Working through a minibinder against a DUF1876 domain-containing protein, mutant by mutant

The target is a DUF1876 domain-containing protein.

Target sequence: MREWTVRVSIYESGDDTHAQAVLLGDSPQHLKAEGDSHRAPDDPVVPEIGDEVAAGRALRHLAERLLVTADDDIAAVTGEDAHVRRS
Starting binder: GSRTFEIRLVADDDDDDADRALSIAKQIYQLVLNILERIVERMRNVRLSSAYGISGEELFDLYLDLADLLGIPLSDTEIAAIRARFASYRAAAQ

Predicted structure:
């Protein structure tokens, strides 16, 4: 069994939180995705919400890109629509 | 401030590339679902219907999308209960 790592980096600056998710493994490709959150003036200050919204968005985008990349690789080999193998 | 953390995921080496990608993607989607549940609880604790650019309605819709992607069956009763949880903190904020 092989291990893959997802590394999540979270950067808070003022009312903005930025997250980057990177998929690391033995593959030569390194997939990255990002997510953001913004605290509105009327929001209470709860940094954990900002962090989790940004991180959740980054991770969801990473999973989506992973599946798109896999579909593109299959389509390139077969020359057919790869969406048949959805989730 | 900044911080970094790592989450280890696993897939069978015998899987082809597509099955491996699906397995890894599902593990990542499960992390998102766990994070979403934490967000819902935090918003309930501070009695917010929305915060940080996300609303209870978006969280509910995302929950249903993630459950479908993960193959988690939800009965009509379970969906109604989840919707009521998200709606209740929205009503309390009014």

All structures here, and all gains, losses and ties in binding, are computed estimates; nothing has been measured.

1. As a result of A11->F, V32->L and Y52->F in the starting binder, which is the first template, predicted affinity decreases sharply, and none of the three is kept. Y52 sits in a binder loop, where its side chain H-bonds to the backbone of target V46. F52 has no hydroxyl and loses that bond, though it still touches target R39, I49 and G50. On the first helix, L32 swaps target L59 for G56. On the first strand, F11 keeps its pairing with target R2. The missing hydroxyl probably hurts, but the three effects can't be separated.

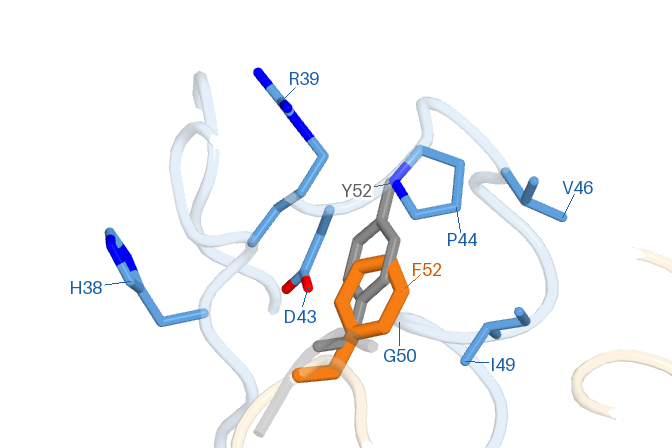
Close-up of Y52->F, with the old side chain gray, the new one orange and target residues such as R39, D43, V46 and I49 blue. In every panel, a dashed line is a polar contact in that particular model; the text counts only contacts that most of the models share.

2. Against the target, R3->Y, Y29->I and Y52->W together make for a worse binder by prediction, so the template stays as it was. On the first strand, R3 forms a salt bridge with target D51; Y3 replaces it with an H-bond. On the helix, I29 still touches target A63. In the loop, W52 keeps both of Y52's H-bonds and adds contacts with target S37, H38 and P47. Extra contact at 52 doesn't rescue this mutant, and the lost charge pair at position 3 may be part of the reason.

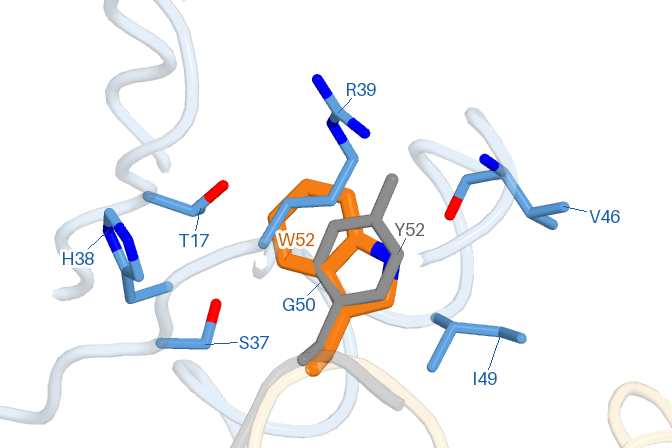
Close-up of Y52->W, with target residues including S37, H38, R39, V46 and I49.

3. Binding verdict, L9->Y, R42->N and Y52->F in the binder: much worsened, according to the model, and all three are dropped. R42, on the first helix, has a salt bridge with target E52 and also touches E48 and I49; N42 manages only an H-bond to E52 and contact with I49. On the strand, Y9 no longer packs against target W4. In the loop, F52 loses both of Y52's H-bonds, to target D43 and V46. Less charge and fewer polar contacts plausibly add up here, with no way to rank the three.

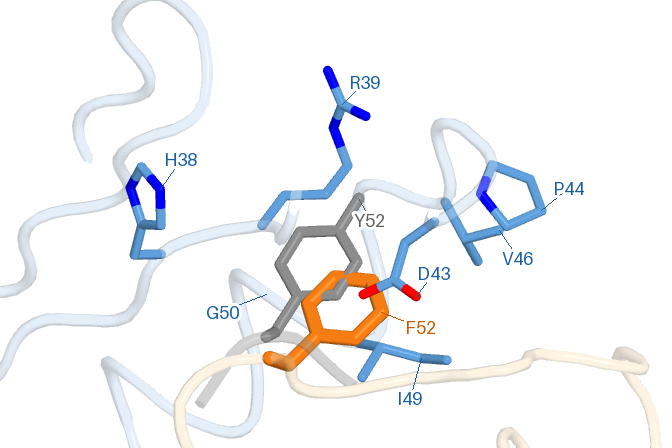
Close-up of Y52->F, with target residues including R39, D43, V46 and I49.

4. So, the E6->L, I35->L and A51->K variant versus the template: it is predicted to bind weaker, and the template stands. On the first strand, L6 touches the same target residues as E6, T5 and R7, but gives up a negative charge beside R7. On the helix, L35 keeps target E52 and trades G56 for A55. K51, in the loop, stays marginal to target D43, as A51 was. Losing the acid near R7 is a possible cause; the contacts don't settle it.

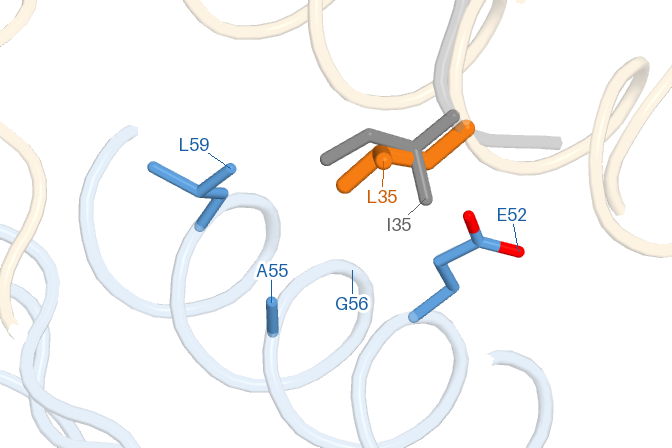
Close-up of I35->L, with target residues E52, A55, G56 and L59.

5. As a result of R20->Q, R38->P and I54->R, affinity is expected to drop a long way, so nothing carries forward. On the first helix, R20 lies near target R2, like charge against like, and packs on W4; Q20 H-bonds to R2 but leaves W4. Further along, R38's salt bridge with target E52 disappears with P38, which touches nothing steadily. In the loop, R54 gives up target V53 and lands near R57, another positive charge. Proline generally disrupts helices, so R38->P is a likely contributor, though not an isolated one.

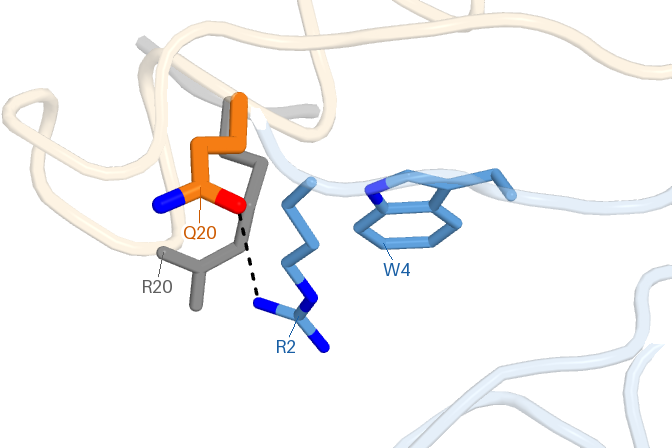
Close-up of R20->Q, with target residues R2 and W4.

6. Against the target, I7->Y, D16->E and R42->K make for an essentially unchanged binder in the model, and the template isn't replaced. On the first strand, Y7 keeps its backbone pairing with target V6 and adds contact with V8. On the helix, K42 keeps the salt bridge with target E52 and the contacts with E48 and I49. Residue 16, in a loop, has no steady target contact either way. Lysine carries the same charge as arginine, which fits the tie.

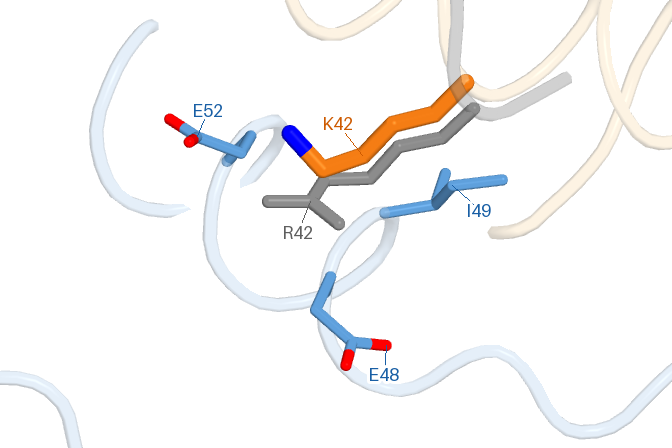
Close-up of R42->K, with target residues E48, I49 and E52.

7. Binding verdict, G1->S, D16->G and V32->I in the binder: steady, as far as the prediction goes, with the template retained. At the start of the first strand, S1 keeps the backbone H-bond with target E12. On the helix, I32 covers the same target residues as V32, L59 and R60. G16 makes no steady contact, like D16 before it. Valine and isoleucine are similar greasy, branched side chains, so a tie is unsurprising.

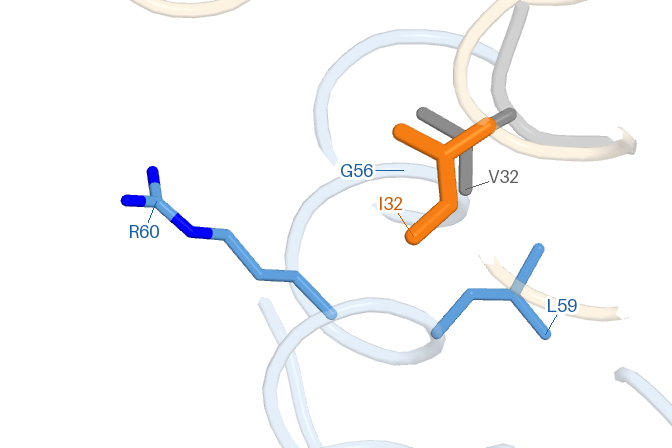
Close-up of V32->I, with target residues G56, L59 and R60.

8. So, the I24->V, R42->Q and A51->E variant versus the template: the model has it binding weaker, and the template stays. On the helix, Q42 H-bonds to target E48 and still touches I49, but the salt bridge with E52 is gone. V24, a smaller side chain, keeps target W4 and L66 and loses L23. In the loop, E51 sits marginally near target D43, also acidic. The loss of positive charge at 42 is a reasonable suspect among the three.

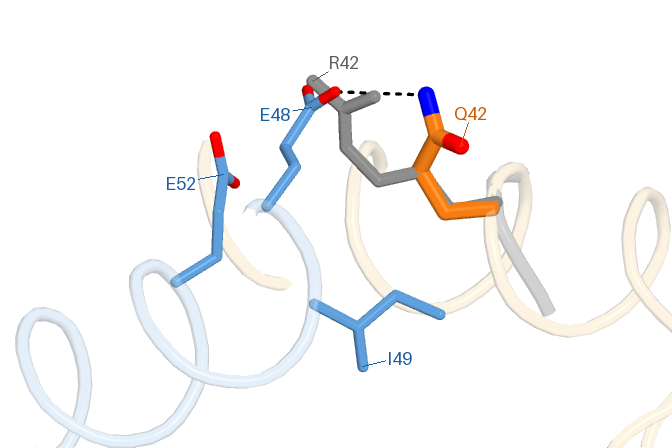
Close-up of R42->Q, with target residues E48, I49 and E52.

9. As a result of G1->H, A21->F and Y29->R, predicted affinity holds, and the template is unchanged. On the helix, F21 reaches target W4, P28 and A70 as well as L66, the only one A21 touches. R29 has just marginal contact with target A63, E64 and L67, where Y29 packs on A63. On the strand, H1 keeps the backbone pairing with target E12 and packs on it. The larger aromatic contact at 21 brings no visible net gain, and the contacts don't say why.

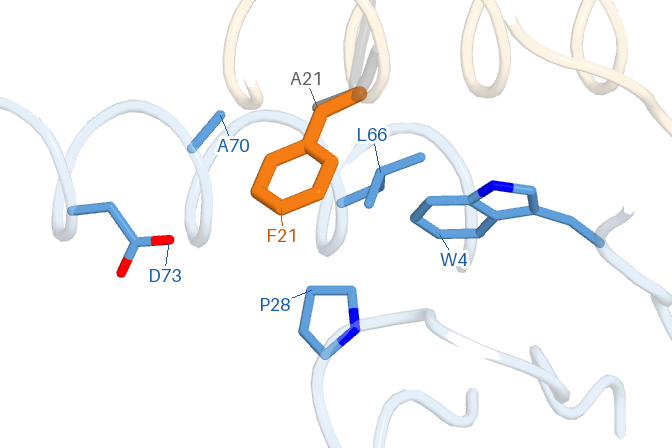
Close-up of A21->F, with target residues including W4, P28, L66 and A70.

10. Against the target, F5->L, R20->V and I24->L make for a better binder by prediction, and all three go into the new template. On the first strand, L5 keeps the backbone pairing with target V8 but sheds F5's side-chain packing on V8 and I10. On the helix, V20 still packs on target W4 without placing a positive charge near R2. L24 keeps W4 but loses L23 and L66. Removing the like-charge clash at 20 may help; the rest of the contact list mostly shrinks, so it doesn't explain the gain.

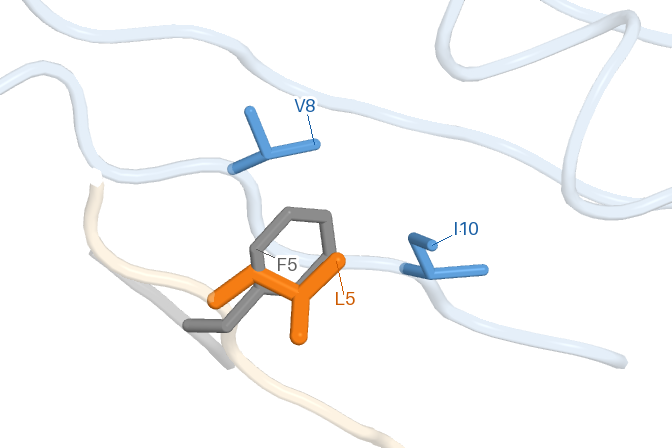
Close-up of F5->L, with target residues V8 and I10.

11. Binding verdict, E6->L, L22->K and I28->W in the binder: far worse in the computed ranking, so the template from mutant 10 stays. I28 sits on the helix against target V6, L59, L62 and A63. W28 reaches L23 and L66 but loses L59. On the strand, L6 again touches target T5 and R7 without the acid's charge. K22 loses a marginal contact with target L67. A side chain as bulky as tryptophan may fit poorly at 28, but E6->L is in the mix too.

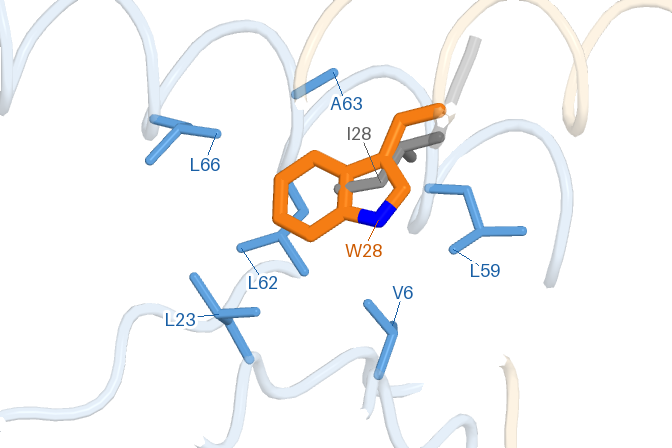
Close-up of I28->W, with target residues including V6, L23, L59, L62 and A63.

12. So, the I7->Y, L48->R and L62->E variant versus the template: it is predicted to bind tighter, and all three substitutions carry forward. In the loop, R48 keeps L48's contact with target P44 and adds a salt bridge with D43 and an H-bond to the backbone of D42. On the second helix, E62 forms a salt bridge with target R60, where L62 only packed. On the strand, Y7 adds contact with target V6 and V8. The new opposite-charge pairs are a plausible source of the gain, though no single substitution is isolated.

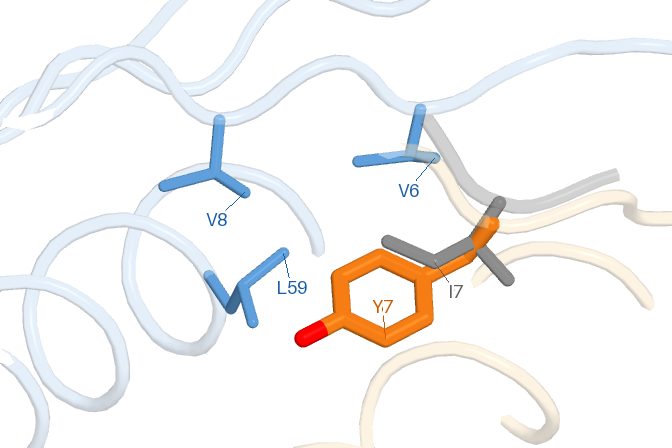
Close-up of I7->Y, with target residues V6, V8 and L59.

13. As a result of G1->N, V46->Y and Y52->I, affinity is predicted to decrease heavily, and the template from mutant 12 stands. In the loop, Y52 H-bonds to target D43 and to the backbone of P44 and V46, and packs on R39, D43, I49 and G50. I52 keeps only I49. Near the helix end, binder Y46 still packs on target P44 and adds target V46. N1 keeps its strand pairing. Isoleucine can't replace tyrosine's polar contacts, which likely matters, and unchanged R48 also loses its polar contacts here.

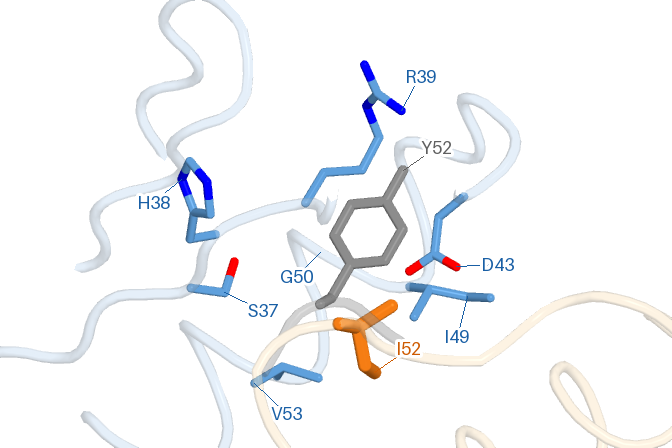
Close-up of Y52->I, with target residues including R39, D43, I49 and G50.

14. Against the target, E6->D, L22->I and V46->P make for a worse binder in the model, so none is adopted. On the strand, D6 keeps the salt bridge with target R7 that E6 has in this template, but its shorter side chain no longer packs on R7. On the helix, binder P46 loses its contact with target P44, and I22 stays marginal to L67. Proline is a poor helix former, so V46->P may share the blame with E6->D.

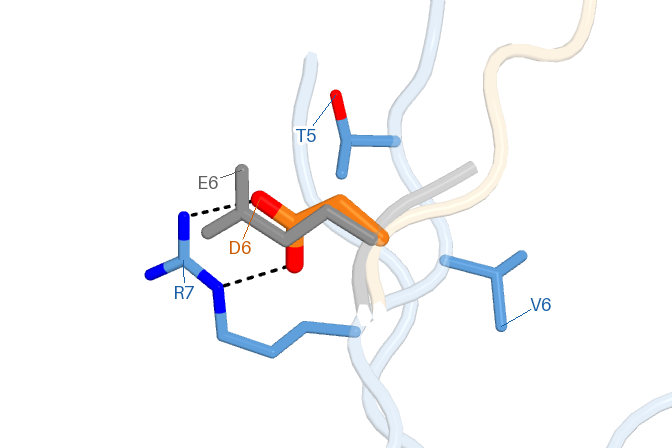
Close-up of E6->D, with target residues T5, V6 and R7.

15. Binding verdict, L24->P, V32->A and R38->Q in the binder: strongly worsened, by prediction, and the template is kept. All three sit on the first helix. P24 still touches target W4, A32 has only marginal contact with G56, L59 and R60, and Q38 packs on E52 without R38's salt bridge. A helix-breaking proline, a smaller side chain and a lost charge could each contribute.

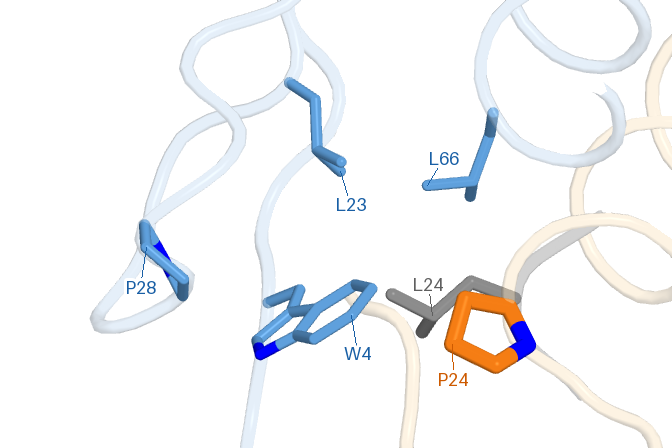
Close-up of L24->P, with target residues W4, L23, P28 and L66.

16. So, the V20->R, V32->I and R48->V variant versus the template: they are expected to bind about the same, and the template doesn't change. On the helix, R20 packs on target W4 and again sits near R2's like charge, while I32 matches V32's contacts with L59 and R60. In the loop, V48 keeps target P44 but loses the polar contacts with D42 and D43. Those losses alone might have led one to expect a drop in predicted affinity, so the contacts don't explain the tie.

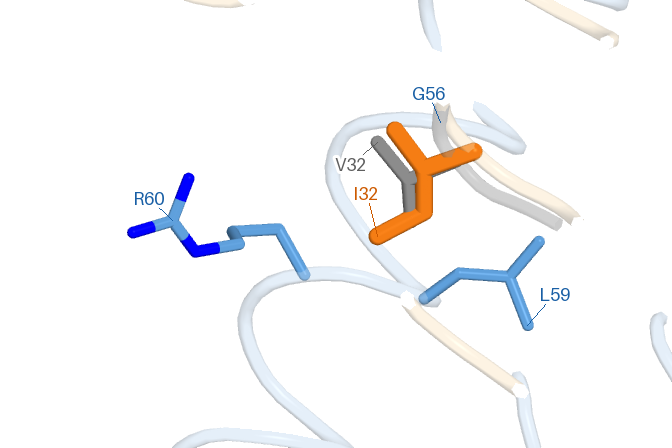
Close-up of V32->I, with target residues G56, L59 and R60.

17. As a result of A18->R, Y29->D and L31->F, predicted affinity holds, and the template is retained. All three are on the first helix. D29 has only marginal contact with target R60 and A63, where Y29 packs on both and on L67. R18 is marginal to target A70 and I74, and F31 touches nothing steadily. These positions probably contribute little on balance.

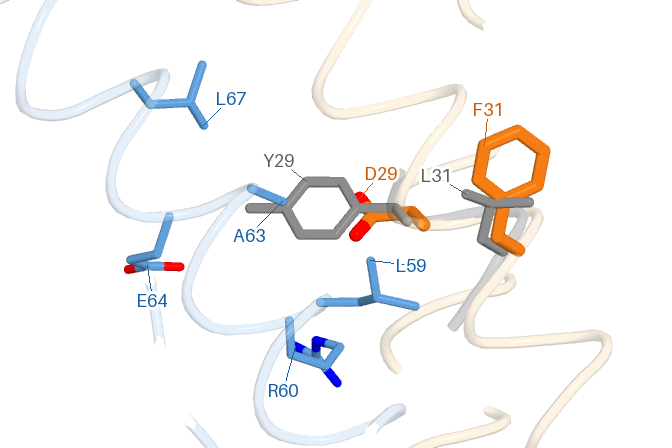
Close-up of Y29->D and L31->F, with target residues including L59, R60, A63 and L67.

The overall best is mutant 12, which carries F5->L, I7->Y, R20->V, I24->L, L48->R and L62->E. It is predicted to bind far better than the starting binder.

Final binder: GSRTLEYRLVADDDDDDADVALSLAKQIYQLVLNILERIVERMRNVRRSSAYGISGEELFDEYLDLADLLGIPLSDTEIAAIRARFASYRAAAQ

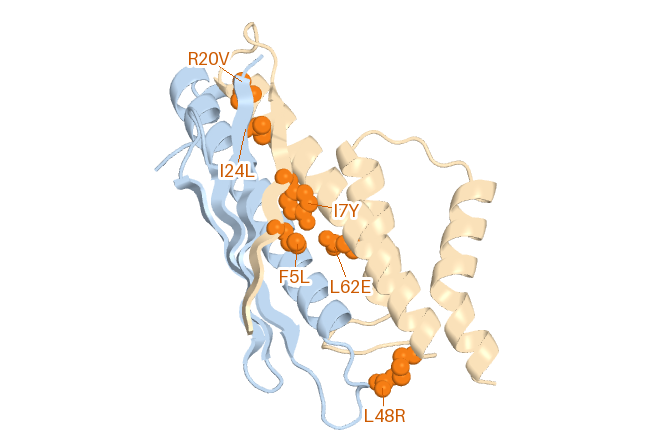
The whole final complex, with the target pale blue, the binder pale orange and the side chains that differ from the start shown as orange spheres.

What this target wants from a binder

The predictions favor a first strand that pairs with the target's R2 to E12 stretch, with R3 facing D51 and an acid, best as E, at position 6 beside R7. On the first helix, they favor a positive charge at 42 near target E48 and E52: K holds, while N and Q appear only in mutants predicted to be weaker. R38 looks similar, since P and Q both come with large predicted losses. Position 32 suits V or I; L and A turn up only in mutants predicted to be much weaker. I28 is best left alone on present evidence.

In the loop, Y52 is the residue to protect. F, W and I all appear in losing mutants, always with other substitutions, and F and I lose polar contacts. R48 and E62 arrive with a predicted gain, but mutant 16 leaves the value of R48 uncertain, along with that of V20. Position 29 tolerates R and D. Avoid proline in the first helix: all three mutants carrying one are predicted to be weaker. And don't count on added bulk: W52 and F21 gain contacts without a predicted gain in binding.